# Side-chain swaps in a nanobody against a Caldisericota nucleotidyltransferase domain

The target is a polymerase beta nucleotidyltransferase domain-containing protein from Caldisericota.

Target sequence: MEEIKKITKILLKKRFITFAILFGSFATHKAKETSDIDLGIFLKKNLTILDLGELVSELETITKRQIDIVTLNKLYEENPSFAYSIITTGKVLFTKDKNALSEYKTKVFLYYFDFKPTLRLINEAFIKRISEGRIGDRNYTG

Starting nanobody, numbered sequentially along the chain: QVQLQESGGGLVQPGGSLRLSCAASGTTSSGIGMGWYRQAPGKERELVASIVFGRFTSYAESVEGRFTISRDNVKNTLYLQMNSLKPEDTAMYYCRDILEDSWGQGTQVTVSS

The two are predicted to dock like this:
């Protein structure tokens, strides 16, 4: 909890971050003393890999934990199931723009359910291929 | 502002059924993304079911096939039909407007043998 408050203060000071969401074990209170801290950030502008690395290093120094950062901006295009999990089960640390956050959640919904109805319309051969070649992920039910 | 109020909880035997309702009061909620969550004692809330745009649904694996989420747009009421209830379904159940991040007060569901 104290680590999360420190992270929130640091992220809030970064002008290029519009909102941040805590997810993973810390958001579900399953965190252990060795658990990583998983953060999603929504950026006003793209950051270089170096800029992201500097942010991670700053947060790791203060929290003494491994920090995993995901940029949220296009996550719903790349991995809609992951984006859906973040917005439905994660904890919003802050938002500087309530409209941007609401708009983001709407896009996550659009991408997640567009993919899911397509899978339900595809015949049993496709589902059989998925079940034979995949290790269980809850988001393929339905 | 929209306020959400759950009802329909209670004590039920394993294998039984309950229907939860979540009514909006005050101004009309957009209702674009609605969900039912549950919280067992000593645990965090978990997503049970969601409905988006009034028609697209998703369920936790533990309840799929047993629970059904639905929404009546005319009444602005969200429902959770819970069938084949198990003791592990015992929890406080909450409705949420996911976009507005608004929560109801909760309704208790207790499944005991």

All structures and binding outcomes here were computed, not measured.

## 1. F53Y and D101M

With F53Y in CDR2 and D101M in CDR3, the design ranked far lower than the starting nanobody, which remained the running best. Binder F53 had rested against target L110, while binder D101 had only grazed target K105. Tyrosine adds a polar hydroxyl near a hydrophobic contact, and methionine removes a negative charge near a lysine. Either could have hurt, but the design had no reliable pose to inspect.

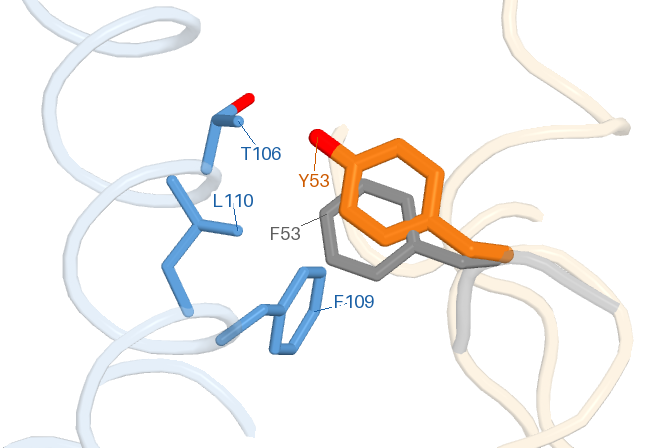
F53Y on the earlier pose near target T106, F109 and L110, with the old side chain gray, the new one orange and target residues blue. Dashes in these pictures mark polar contacts in a single prediction; the discussion ignores those that don't recur across predictions.

## 2. F56Y and I98E

F56Y in CDR2 and I98E in CDR3 also ranked far lower than the running best. Binder F56 had packed against target F113. Binder I98 had leaned on target F109 and hydrogen-bonded through its backbone to target K105. The new pose was uncertain, but both swaps brought polar groups to aromatic surfaces, which offer little to replace lost water.

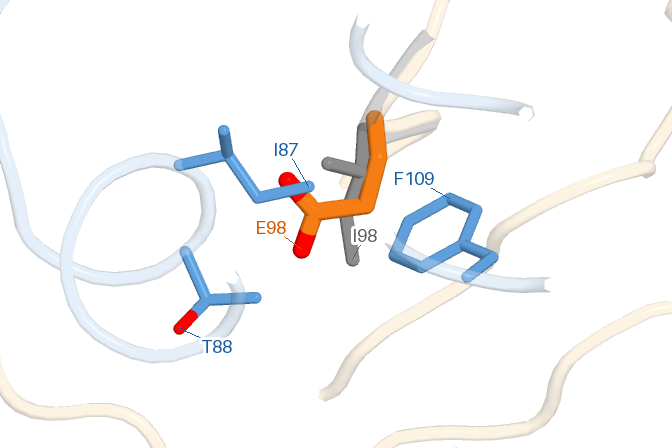
I98E on the earlier pose, with target I87, T88 and F109.

## 3. F56E and I98A

Pairing F56E with I98A gave a much lower rank, again without a dependable pose. Glutamate replaced the ring facing target F113 with a charge, and alanine removed most of the side chain touching target F109. Lost hydrophobic packing was a plausible cause at either site.

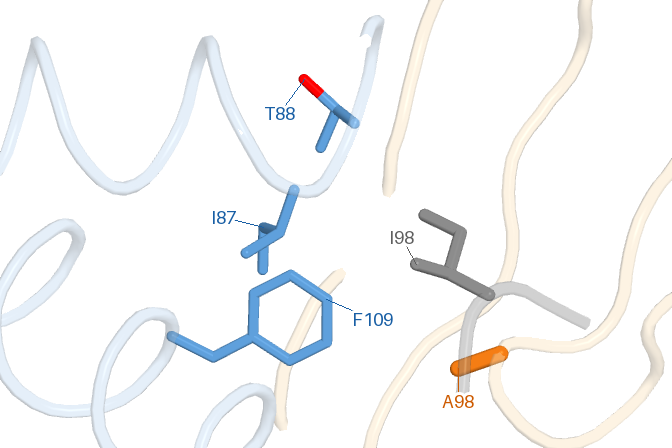
I98A on the earlier pose, beside target I87, T88 and F109.

## 4. T57R and L99W

The design carrying T57R in CDR2 and L99W in CDR3 ranked lower. Binder position 57 only brushed target F113, before and after. Binder L99 had packed against K105 and F109 on a target helix, whereas tryptophan met S102 and T106. The pose moved, and binder framework residue E44 lost its hydrogen bond to target H29. The large ring may have fitted the leucine's place poorly.

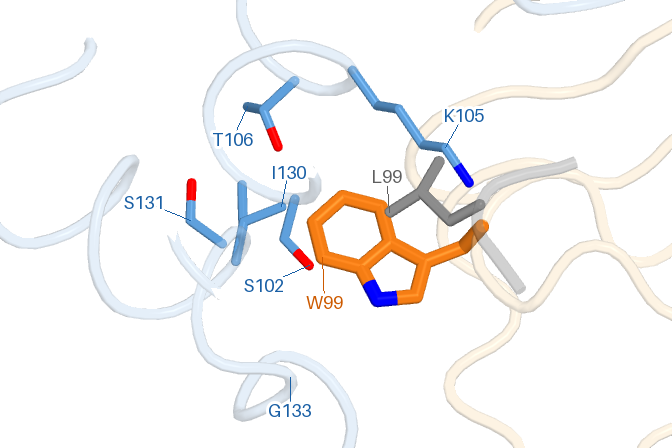
L99W with the old binder laid onto the new pose, near target S102, K105 and T106.

## 5. F56Y and D101N

F56Y with D101N ranked far below the running best and could not be placed with confidence. Both swaps were chemically modest: a hydroxyl on the ring facing target F113, and a neutral amide replacing the acid near target K105. Each position had already featured in a steep drop, so neither could be singled out.

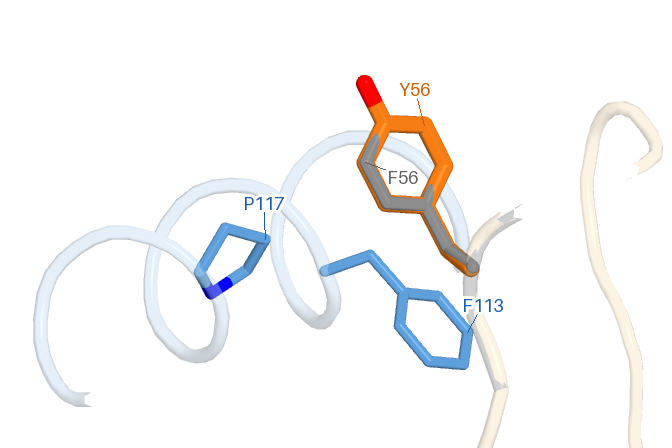
F56Y on the earlier pose, with target F113 and P117.

## 6. S58K and L99F

A lower rank followed S58K in CDR2 and L99F in CDR3. Binder S58 had touched target F113, and lysine reached Y112 as well. Binder F99 kept target K105 and added S102 and R134, but left F109. In the shifted pose, binder I32 gained target I130 and binder I98 gained target I87, while binder E44 lost its bond to target H29. New contacts did not guarantee better predicted binding.

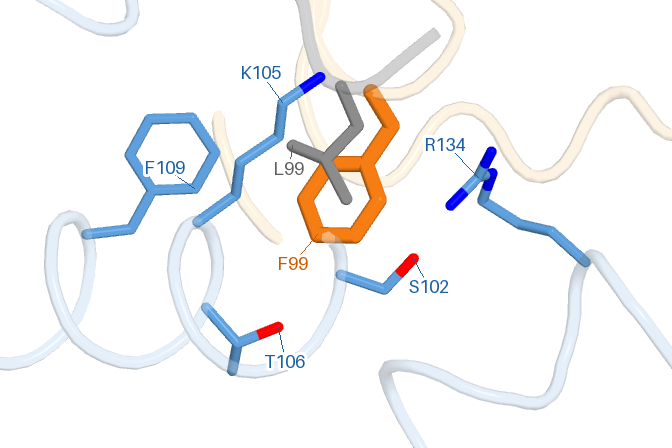
L99F with the old binder laid onto the new pose, among target S102, K105, F109 and R134.

## 7. G33R and F56M

G33R in CDR1 together with F56M ranked far lower. Binder G33 had lain at the edge of target F109, where a long, charged arginine may have lacked room. Methionine kept binder position 56 hydrophobic but gave up the flat ring against target F113. With no trustworthy pose, both explanations remained tentative.

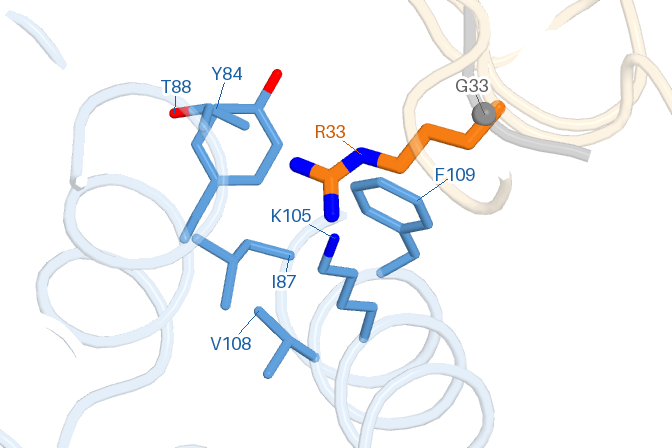
G33R on the earlier pose, near target Y84, K105 and F109.

## 8. F53I and T57M

Two CDR2 swaps, F53I and T57M, ranked lower, so the starting nanobody was still the running best. Binder I53 contacted target F126 in place of L110, and binder M57 grazed target F113 as threonine had. The pose shifted, and binder E44 again lost its bond to target H29. Hydrophobicity alone may have been insufficient at position 53.

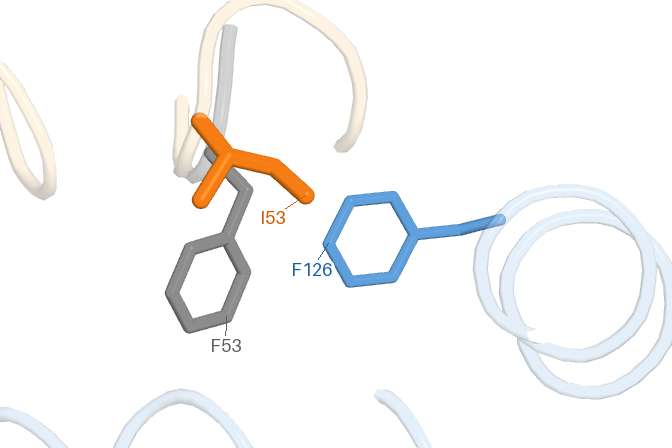
F53I with the old binder laid onto the new pose, beside target F126.

## 9. T28S and E100Y

T28S in CDR1 and E100Y in CDR3 ranked higher, and both were carried forward in the new running best. Neither original residue had held a steady contact. Binder S28 now skimmed target R134 and Y140, while binder Y100 hydrogen-bonded to the backbone of target S131. Tyrosine can donate a hydrogen bond to a backbone carbonyl, which charged glutamate cannot, so it seemed the likelier contributor, though it was not tested alone.

As the pose adjusted, binder F53 gained target T106, and binder framework-end residue R96 bonded to the backbone of target I87. The E44 bond to target H29 and the L99 contact with target F109 both disappeared, so neither was indispensable.

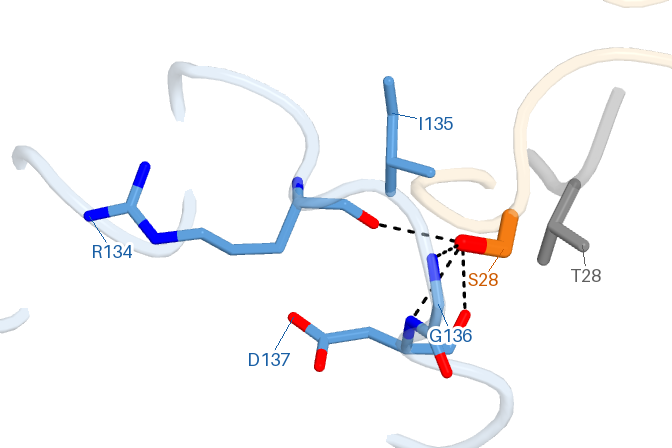
Binder T28S with the old binder laid onto the new pose, near target R134, I135, G136 and D137.

## 10. S50G and F53L

Adding S50G and F53L, both in CDR2, produced a design that ranked far lower than the new running best and had no credible pose. Glycine removed the hydroxyl that had bonded to target Y84. Leucine replaced a ring that by now spanned target T106, F109 and L110. Either loss could have loosened the loop's modelled hold.

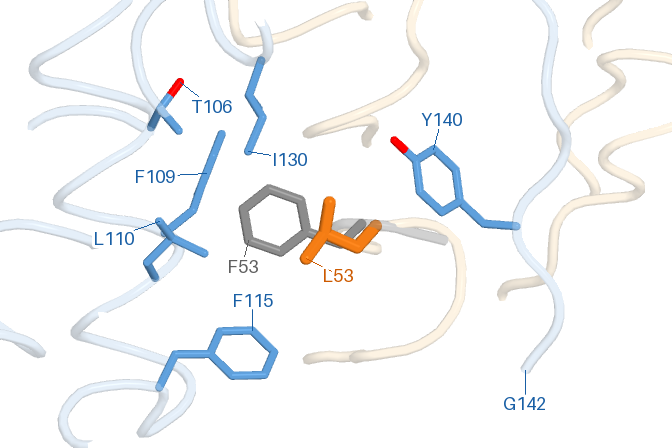
F53L beside target T106, F109, L110 and F115.

## 11. G31W and L99F

G31W in CDR1 with L99F ranked lower. Binder position 31 made no steady contact as either residue. Binder F99 retained leucine's contacts with target S102 and K105 and added S131. However, the pose moved, separating binder F53 from target T106 and breaking a hydrogen bond from binder E44 to target T28. Every design with an aromatic at 99 had dropped, suggesting that bulk there disturbed the fit elsewhere.

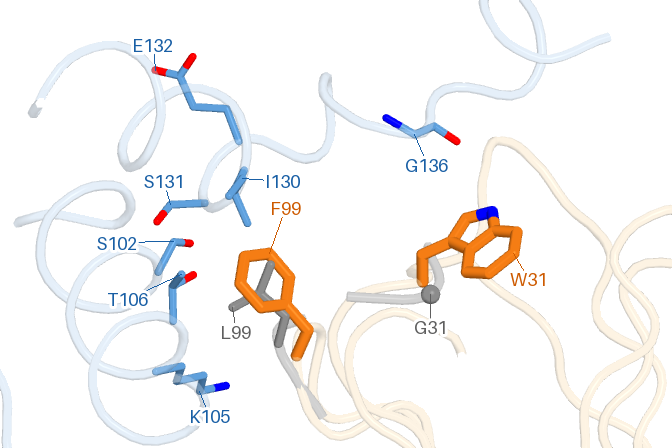
L99F and G31W, with target S102, K105, S131 and G136.

## 12. G31V and R55Q

With G31V in CDR1 and R55Q in CDR2, the design ranked about level with the running best, and neither swap was kept. Neither position had a steady target contact before or after, which probably explained the tolerance.

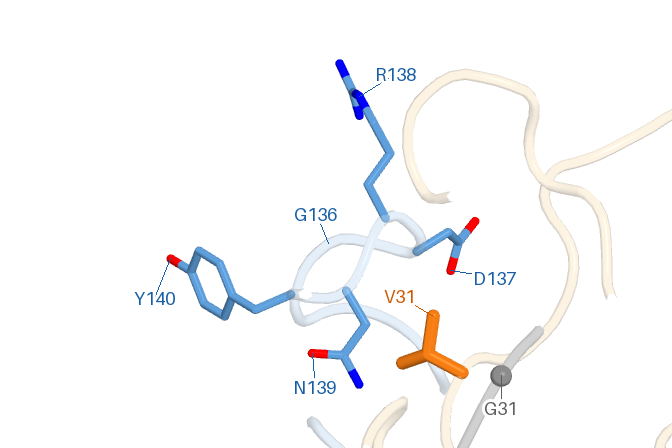
G31V near target G136, D137, R138, N139 and Y140.

## 13. S50I and L99I

S50I in CDR2 and L99I in CDR3 ranked higher and joined T28S and E100Y in the running best. Binder I50 traded serine's hydrogen bond to target Y84 for packing against both Y84 and F109. Binder I99 kept target S102 and K105 and regained F109. Compact, branched side chains appeared to suit this aromatic patch, although their separate contributions were unresolved.

The gain came despite a pose shift that parted binder I32 from target F109 and binder L47 from target T88. A salt bridge from binder D101 to target K105 was also lost.

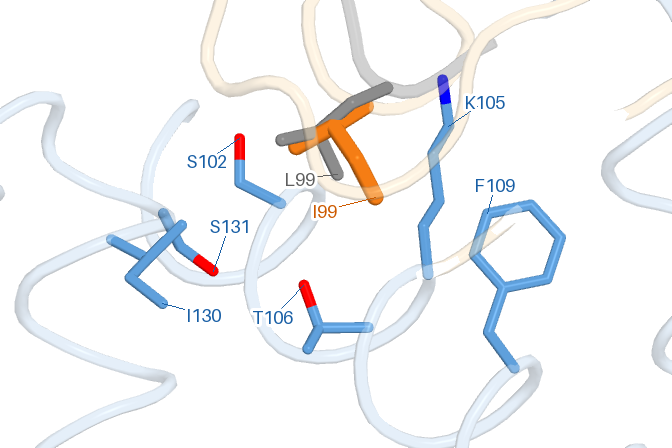
L99I among target S102, K105, T106 and F109.

## 14. I32M and V52W

The combination of I32M in CDR1 and V52W in CDR2 ranked far lower. Binder I32 had packed against target T106 and I130, but methionine held no steady contact. Binder W52 kept valine's partners, target F109 and F113, and added T106. Meanwhile the pose shifted, taking binder I50 off target Y84 and binder F53 off target L110. The tryptophan may have displaced its neighbours.

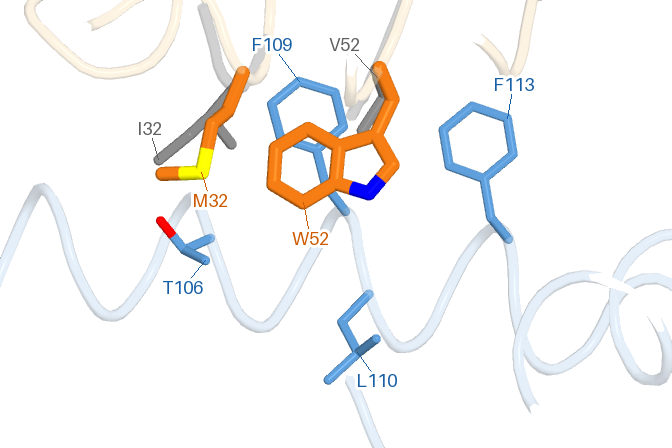
V52W and I32M with the old binder laid onto the new pose, against target T106, F109, L110 and F113.

## 15. Y100H and D101Y

Y100H and D101Y in CDR3 ranked far lower, leaving the running best unchanged. Binder Y100 had bonded to the backbone of target S131 and G133, which the shorter histidine might not reach. Binder D101 had only skirted target V92 and K105, so its contacts did little to explain why every design replacing it fell sharply. No convincing pose emerged to settle the matter.

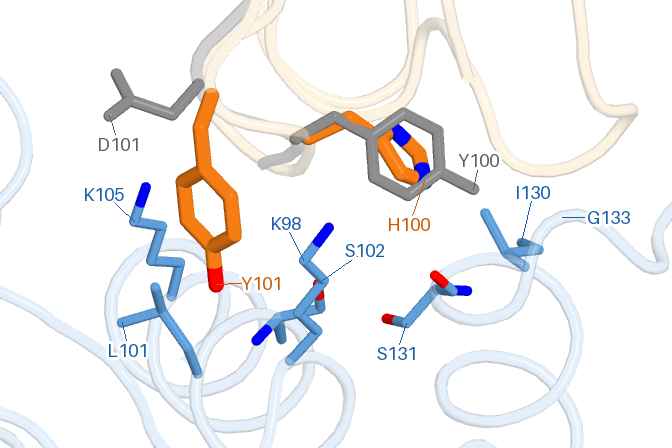
D101Y and Y100H on the earlier pose, near target K105, S131 and G133.

## What the predictions favor

Design 13 was the best overall, carrying T28S, S50I, L99I and E100Y. It ranked far higher than the start, with a moderately confident predicted interface.

Final sequence: QVQLQESGGGLVQPGGSLRLSCAASGTSSSGIGMGWYRQAPGKERELVAIIVFGRFTSYAESVEGRFTISRDNVKNTLYLQMNSLKPEDTAMYYCRDIIYDSWGQGTQVTVSS

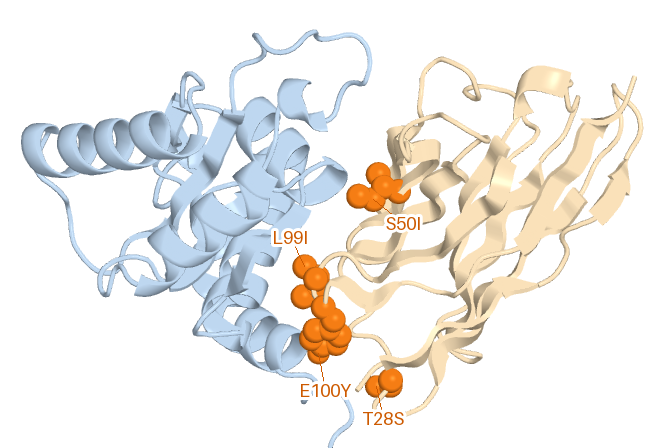
The final complex, with the target pale blue, the binder pale orange and side chains that differ from the start as orange spheres.

The predictions favor hydrophobic cover for the target's helical face around T106, F109, L110 and F113, extending to Y84 and F115. On the binder, that means compact, branched side chains at I32, I50, V52, I98 and I99, with phenylalanines at 53 and 56. Hydrogen bonds complete the modelled interface: binder Y37 and R96 to the backbone of target T88, the backbone of binder I98 to target K105, and binder Y100 to the backbone of target S131 and G133.

The predictions argue against aromatics at binder positions 52 and 99, arginine at 33, and replacing F53, F56, I98 or D101. Because every swap came with a partner, the warnings that recurred across several designs carry the most weight.